The starting design is an 84-residue helical minibinder that lays its second and third helices against the target, a 4'-phosphopantetheinyl transferase domain-containing protein.

Target sequence: MLGNDIVDLGLAKTQSNWRRRNYLDKIFTAEEKLLITSSQKPDEMVWLLWSMKEAAYKIYNRKTGIRSFAPTSLRCIIHPDTNQTFGEVHIEGHTYFTKSDIYTHYLHTIATAEAVHLNCTHIAIYKAPDHLFDYKSTKPGCVSHHGQFLALVYELQS

Starting binder: SREERKKKVMERVFKRLQKEFNFDFEPSEEDKKFFEKMYDQFVEDDDDDDDDDDDDDELVSDLVFLMYDWFDAIIFDYYYRKNQ

Predicted complex (target, then binder):
Amino acid sequence: MLGNDIVDLGLAKTQSNWRRRNYLDKIFTAEEKLLITSSQKPDEMVWLLWSMKEAAYKIYNRKTGIRSFAPTSLRCIIHPDTNQTFGEVHIEGHTYFTKSDIYTHYLHTIATAEAVHLNCTHIAIYKAPDHLFDYKSTKPGCVSHHGQFLALVYELQS
Amino acid sequence: SREERKKKVMERVFKRLQKEFNFDFEPSEEDKKFFEKMYDQFVEDDDDDDDDDDDDDELVSDLVFLMYDWFDAIIFDYYYRKNQ
Repeated sequence: MLGNDIVDLGLAKTQSNWRRRNYLDKIFTAEEKLLITSSQKPDEMVWLLWSMKEAAYKIYNRKTGIRSFAPTSLRCIIHPDTNQTFGEVHIEGHTYFTKSDIYTHYLHTIATAEAVHLNCTHIAIYKAPDHLFDYKSTKPGCVSHHGQFLALVYELQS
Repeated sequence: SREERKKKVMERVFKRLQKEFNFDFEPSEEDKKFFEKMYDQFVEDDDDDDDDDDDDDELVSDLVFLMYDWFDAIIFDYYYRKNQ
């Protein structure tokens, strides 16, 4: 199973006021807030951590059937010395592994239940796709849409 | 009142999400209850601008952003199960 999340960084800047009082406390752990406030690019760190939580949660929800909004219980770890590319999300005793790509205009994170599967994915990202584009018929393992971006992730055949 | 503000805000949030995802089904009552719990957890009593429309615009935007991927997950699961 795959999870993914794409963030249109231009739209996110105008959509979300994460500096609003108590916003970070409702979403992030104390450790994650420290990562955000100590980062040279705190906006990017907010969306990186958020995208990790969302990508991992999509797997957790599909496997367990559990619906909960408790983002502080989705604990993110960014692996040191990976240029913020790799990380983990811990959810109720489960561990999910993430890979993130950060670009000027969007950020995309994938999640898998096993780290080796991060290299067994195909990612297709479309900017301003045609409304007639039938991406659902391609049977992606996960889909994410934000602003002008559509991100599809597929498991590669072995 | 808080309950009236919640109803108005959530109606605006659902309308924007339906437009963003271009879906034509009504979420289940269980799905709606889940999103109402998200509102209650995110909007505290000390956010007391019930009759101030300017604050509601920002709140609607924040909630649309926070609920976006949860709607995507619900839509994906709905259509995935239908094609089983």

All structures and binding outcomes here are computed predictions, with no affinity measurements behind them.

Binder helix 2 runs along the target's Arg67–Phe69 loop and reaches its Tyr23 and Lys26. Helix 3 sets Phe65, Leu66 and Trp70 against a largely aromatic surface that includes target Trp47, Trp50 and Tyr57. Each mutant is made from and compared with the reference, the best design so far.

## Mutant 1: positions 34 and 59

F34K/L59F gives weaker predicted binding. In the starting design, binder Phe34 rests against target Arg67, Ser68 and Phe69, while Leu59 only grazes target Arg20. The mutant cannot be placed reliably, so its contacts are unknown. Trading an aromatic ring for a positive charge beside Arg67 is a plausible cause, though the mutations are not separated.

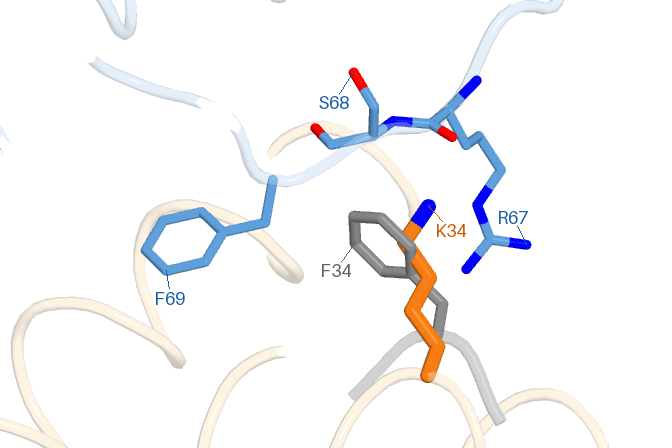
F34K beside target Arg67, Ser68 and Phe69, with the old side chain gray, the new one orange and target residues blue. Each close-up shows one of several predicted models, with close polar atoms joined by dashes; the text follows the consensus of the predictions, so the two can differ.

## Mutant 2: positions 42 and 70

F42E/W70D brings a large predicted loss. Binder Phe42 normally lies against target Tyr23 and Lys26, and Trp70 against target Tyr57, Ser68 and Phe69. No dependable pose emerges for the mutant. Carboxylates presumably replace these rings poorly, since they cover less surface and are costly to take out of water.

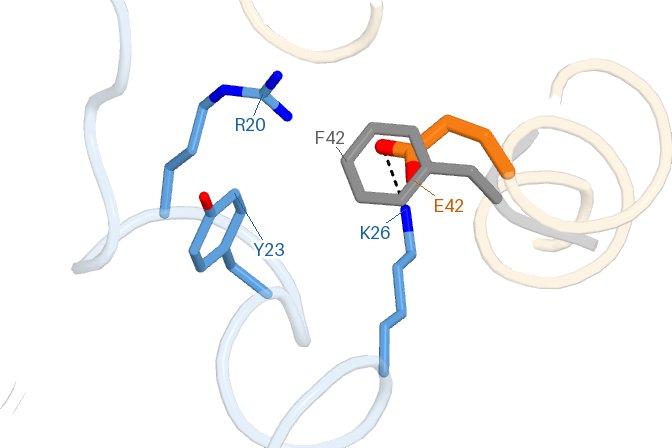
F42E near target Arg20, Tyr23 and Lys26.

## Mutant 3: positions 42 and 70 again

For F42N/W70V, the predicted effect is negative. The same aromatic contacts are given up, and again the binding mode is uncertain. Both replacements are neutral, which suggests that losing the rings matters even without added charge. The starting design remains the reference.

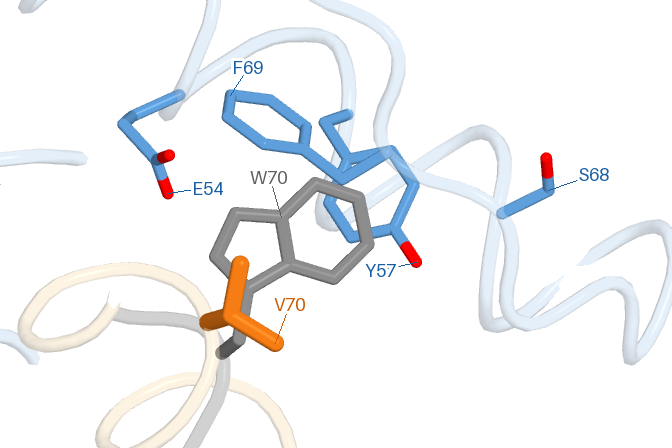
W70V among target Glu54, Tyr57, Ser68 and Phe69.

## Mutant 4: positions 69 and 72

D69H/D72Q yields a predicted gain and becomes the reference. Binder Asp69, on helix 3, sits close to the like charges of target Asp5 and Glu54. Histidine instead hydrogen-bonds to Asp5 and packs against target Trp50 and His146. A turn further on, Asp72 only brushes target Val143 and Ser144, whereas glutamine hydrogen-bonds to the backbone of target His145.

Exchanging repulsion for a hydrogen bond is an attractive explanation, but either mutation could contribute.

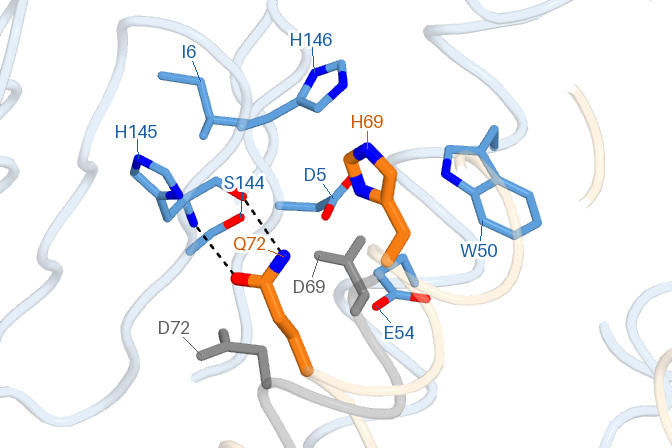
D69H/D72Q with target Asp5, Trp50, Glu54, His145 and His146.

## Mutant 5: positions 16 and 79

R16N/Y79Q leaves predicted affinity about the same and is not kept. Binder Arg16 and Tyr79 make only glancing contact with target Gln15 and Arg67, respectively, and neither replacement finds a consistent partner. There seems to be little to lose here.

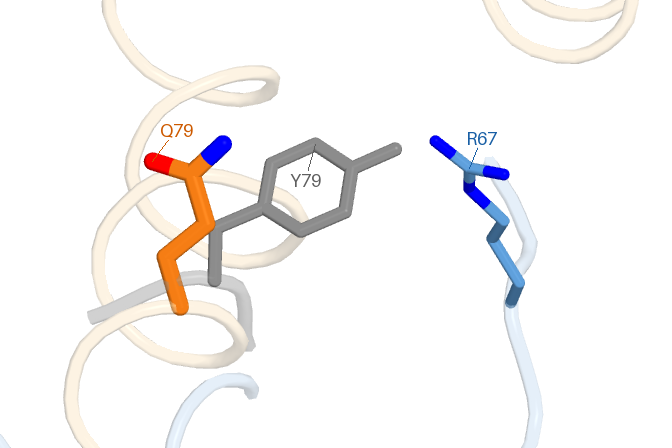
Y79Q shown with target Arg67.

## Mutant 6: positions 41 and 61

Predicted binding is stronger with Q41Y/S61G, and both mutations are carried forward. Binder Gln41, on helix 2, hydrogen-bonds to the backbone of target Phe69. Tyrosine exchanges this for hydrogen bonding with target Lys26 and packs against Lys26, Phe69 and Pro71. Gly61 gives up most of the serine's contact with target Gln15.

The ring probably helps by bridging two parts of the target surface, although a contribution from glycine cannot be excluded.

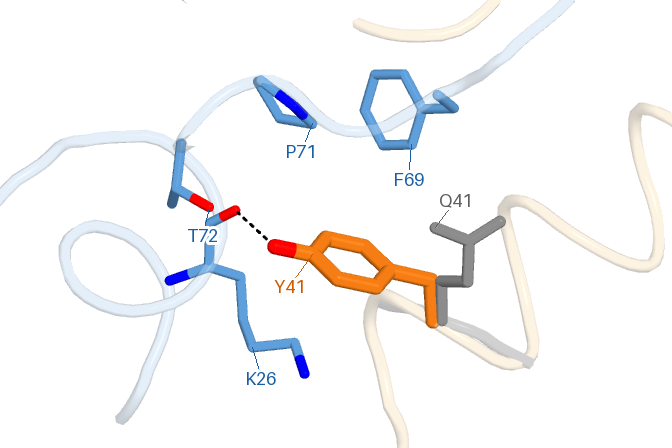
Q41Y with target Lys26, Phe69, Pro71 and Thr72.

## Mutant 7: positions 65 and 81

F65M/R81L has no clear predicted effect, so the reference stands. Methionine keeps binder Phe65's contacts with target Ala12, Gln15, Ser16, Trp47 and His146, but not Val7 or Trp50. Leu81 removes a positive charge beside target Arg62, while binder Asp77 loses its salt bridge to that arginine. Methionine may fill the pocket adequately, or gains and losses may cancel.

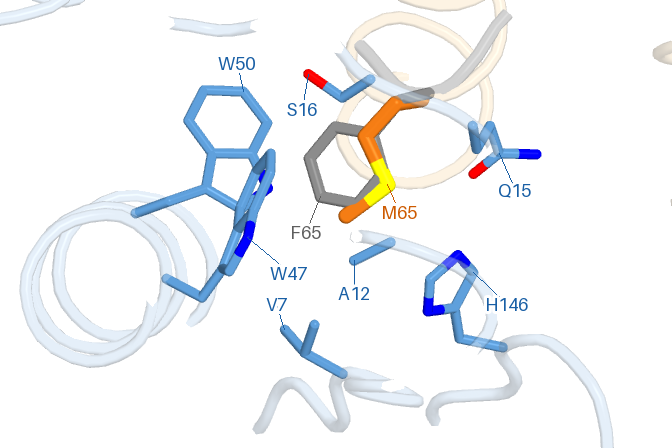
F65M among target Val7, Ala12, Trp47, Trp50 and His146.

## Mutant 8: positions 24 and 44

With D24F/E44D, predicted binding is essentially unchanged, and the pair is dropped. Binder loop position 24 makes no persistent contact here as either residue. At position 44, the shorter aspartate preserves the salt bridge to target Lys26, consistent with a conservative exchange.

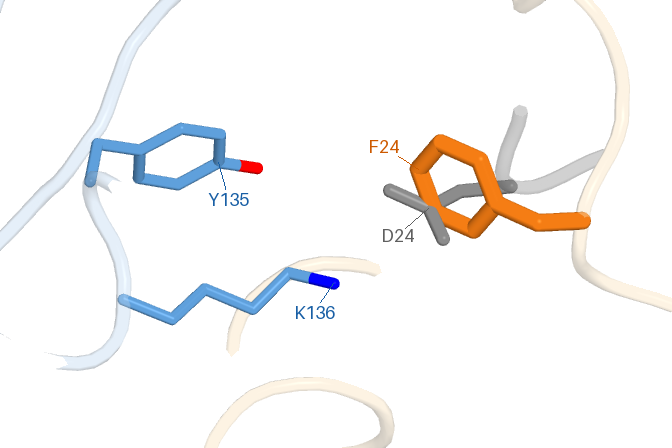
D24F shown with target Tyr135 and Lys136.

## Mutant 9: positions 30 and 72

E30T/Q72F lowers predicted affinity and is set aside. Binder position 30 only skims target Arg67, before and after. Phe72 leans on target Ser144 and His145 but cannot make glutamine's hydrogen bond to the His145 backbone. Packing also disappears between binder His69 and target Val7, and between binder Ala73 and target Tyr57. The bulky ring may unsettle this stretch of helix 3, though it is not tested alone.

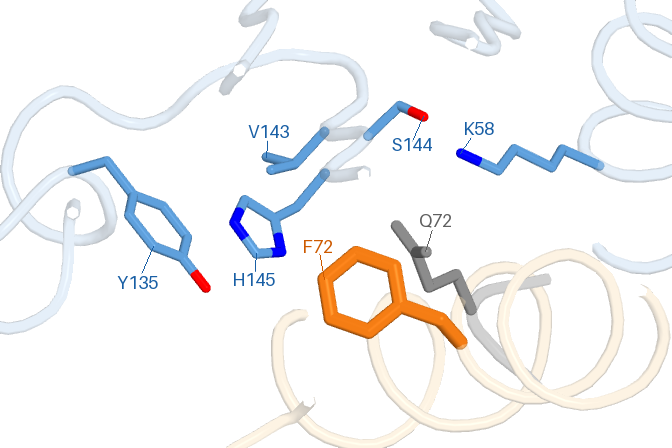
Q72F near target Val143, Ser144 and His145.

## Mutant 10: positions 16 and 78

R16K/Y78L is neutral in the prediction and is not retained. Lysine loses binder Arg16's faint contact with target Gln15, and neither residue at position 78 engages the target steadily. Both sites appear peripheral.

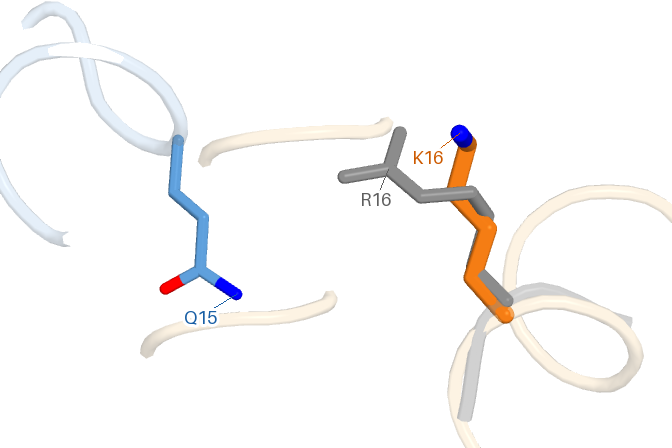
R16K shown with target Gln15.

## Mutant 11: positions 34 and 59 again

F34I/L59K produces a predicted loss, leaving the reference in place. Where binder Phe34 spans target Arg67, Ser68 and Phe69, isoleucine reaches only Arg67. Lys59 loses most of leucine's packing against target Arg20 and brings a like charge toward it. Binder Phe65 also loses contact with target Val7 and Trp50.

Both mutants at these sites fit a need for the ring at 34, but both also remove Leu59, so the cause stays ambiguous.

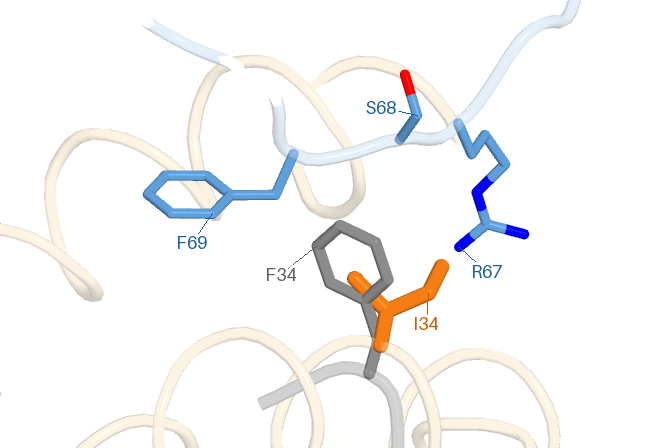
F34I beside target Arg67, Ser68 and Phe69.

## Mutant 12: positions 74 and 79

The predicted effect of I74F/Y79R is positive, making this the new reference. Binder Ile74 contacts target Tyr57 and Arg67; phenylalanine keeps both and extends to Asn61. Elsewhere, binder His69 gains a hydrogen bond to target His146, and Phe76 settles against target Val143.

Arg79 replaces a tyrosine with no steady partner and lies near the like charge of target Lys136, which hardly looks helpful. Broader packing at 74 is thus the likelier explanation, though it is not isolated.

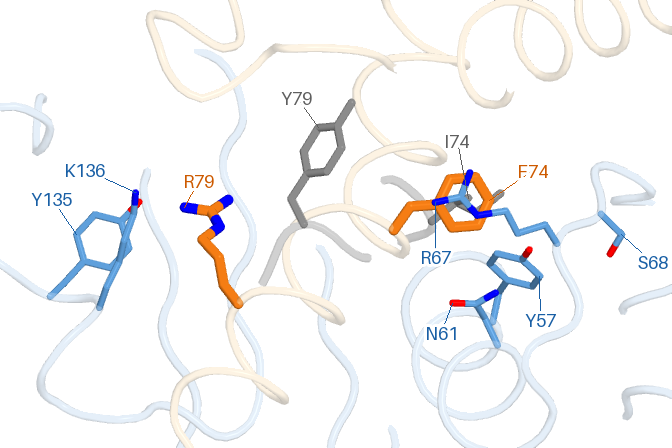
I74F/Y79R with target Tyr57, Asn61, Arg67 and Lys136.

## Mutant 13: positions 66 and 84

Predicted affinity holds level with L66I/Q84E, which is not adopted. Binder Leu66 touches target Ile27 and Trp50, while isoleucine keeps Trp50 and trades Ile27 for Tyr23 and Phe69. One set of hydrophobic contacts apparently substitutes for another. The binder's terminal residue 84 has no regular partner either way.

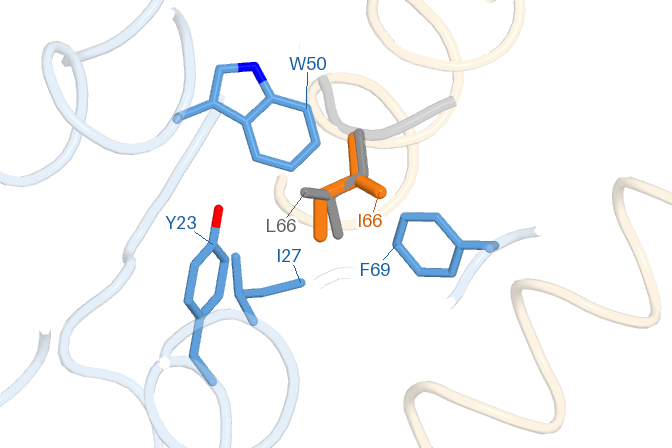
L66I among target Tyr23, Ile27, Trp50 and Phe69.

## Mutant 14: positions 20 and 76

E20L/F76Y makes little difference to predicted binding, and the reference stays. Binder Glu20, on helix 1, grazes target Leu11, Gln15 and His145, and leucine grazes only Gln15. Tyr76 makes looser contact with target Val143 than phenylalanine does, suggesting that this packing contributes little.

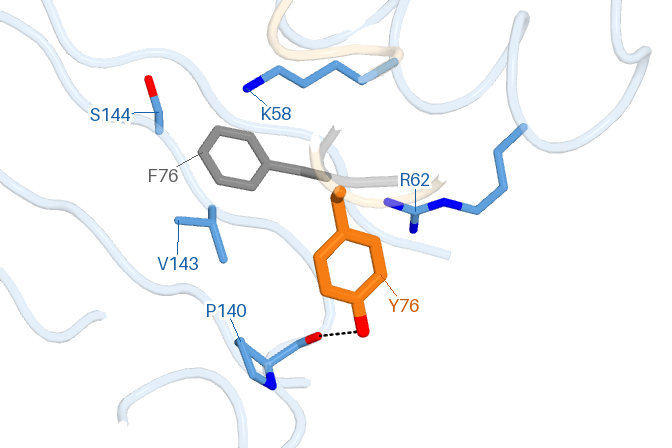
F76Y near target Pro140, Val143 and Ser144.

## Mutant 15: positions 48 and 81

D48V/R81L gives neither a predicted gain nor a loss and is left behind. Valine removes the salt bridge from binder loop residue Asp48 to target Arg21. Leu81 finds target Pro140, where arginine only brushes target Arg62. The salt bridge may be worth little, as exposed ones often are, or the new packing may offset it.

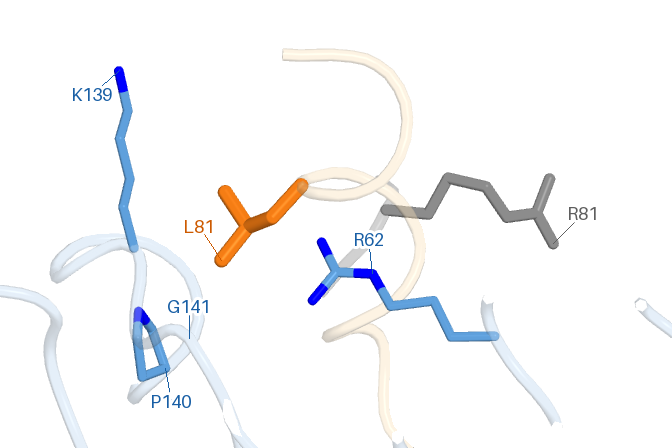
R81L near target Arg62 and Pro140, with the old binder laid onto the new pose.

## Mutant 16: positions 76 and 82

F76Y/K82F matches the reference in predicted affinity and does not replace it. This time binder Tyr76 keeps the contact with target Val143, adds Cys142 and hydrogen-bonds to the Pro140 backbone. Position 82 stays disengaged. The extra contacts do not explain the flat outcome, and their absence in the other F76Y mutant argues for treating them cautiously.

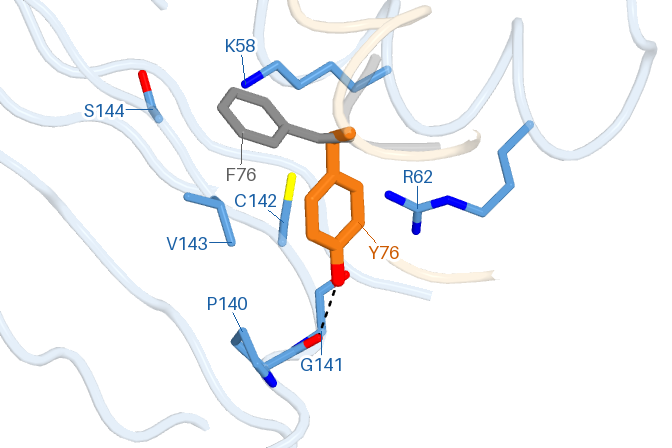
F76Y with target Pro140, Cys142 and Val143.

## Mutant 17: positions 62 and 84

After D62T/Q84Y, predicted binding is much as before, so neither mutation is kept. Binder Asp62 forms a salt bridge with target Arg20 and hydrogen-bonds to Ser16. Threonine loses these, yet retains the hydrogen bond to the backbone of target Asn17 and the packing against Tyr23, and adds a main-chain hydrogen bond with target Gln15. Tyr84 makes no lasting contact. A small polar residue may therefore suffice at 62.

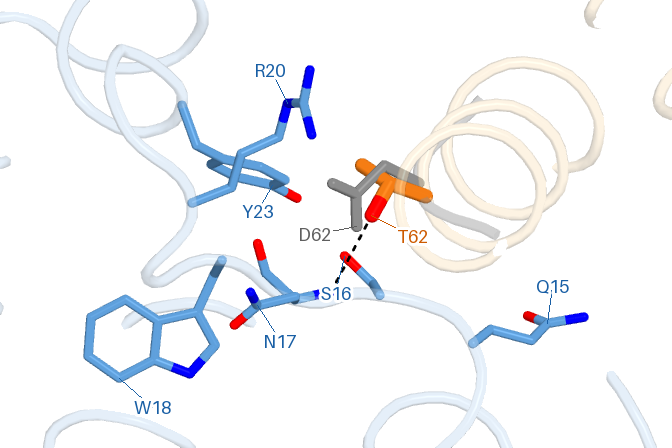
D62T with target Gln15, Ser16, Asn17, Arg20 and Tyr23.

## Mutant 18: positions 31 and 69

Predicted affinity is far lower for D31Y/H69L, and the pair is discarded. Tyr31 replaces the binder aspartate's salt bridge to target Arg67 with packing, although binder Glu30 picks up that charge pairing. Leu69 still touches target Trp50 and His146, but loses histidine's contact with Val7 and its hydrogen bonds to Asp5 and His146.

Leucine, like histidine, avoids the original acid's repulsion, so this site probably needs a polar partner as well. The mutation at 31 may share responsibility.

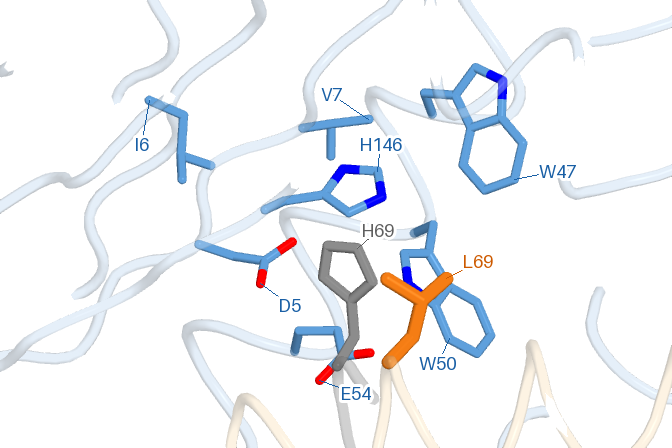
H69L among target Asp5, Val7, Trp50, Glu54 and His146.

## The final design

The best design is mutant 12, which carries Q41Y/S61G/D69H/D72Q/I74F/Y79R relative to the start. Its predicted binding is far stronger, and its interface is modelled with confidence.

Final binder: SREERKKKVMERVFKRLQKEFNFDFEPSEEDKKFFEKMYDYFVEDDDDDDDDDDDDDELVGDLVFLMYHWFQAFIFDYRYRKNQ

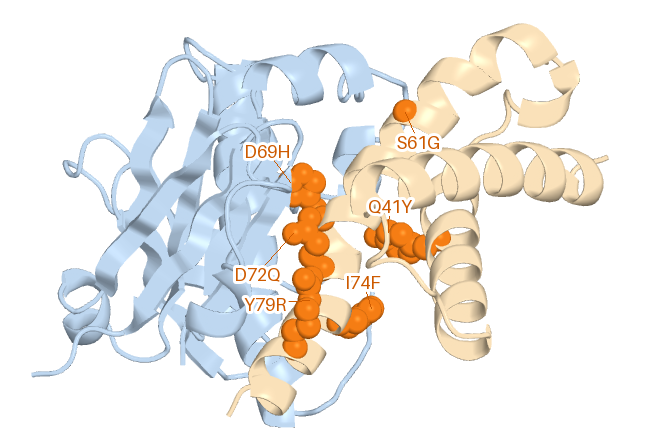
The final complex, with the target pale blue, the binder pale orange and side chains that differ from the start as orange spheres.

## What the target wants

Because the mutations come in pairs, preferences at single positions are inferences. The predictions favor broad aromatic packing: binder Phe34, Tyr41 and Phe42 across the target's Arg67–Phe69 loop and Lys26 region, with Trp70 and Phe74 around target Tyr57. Binder positions 65 and 66 suit hydrophobic side chains, with methionine and isoleucine tolerated, respectively.

Alongside this packing, the predictions favor well-matched polar groups: histidine at binder position 69 facing target Asp5, glutamine at 72 reaching the backbone of target His145, a small polar residue at 62, and probably an acid at 31 beside target Arg67. The changes tried on helix 1, in the loops and at the C-terminal tip make little predicted difference.

They argue against an acid or a purely nonpolar residue at 69, a bulky ring at 72, and smaller or charged replacements for the aromatics at 34, 42 and 70, with Leu59 also safest left alone.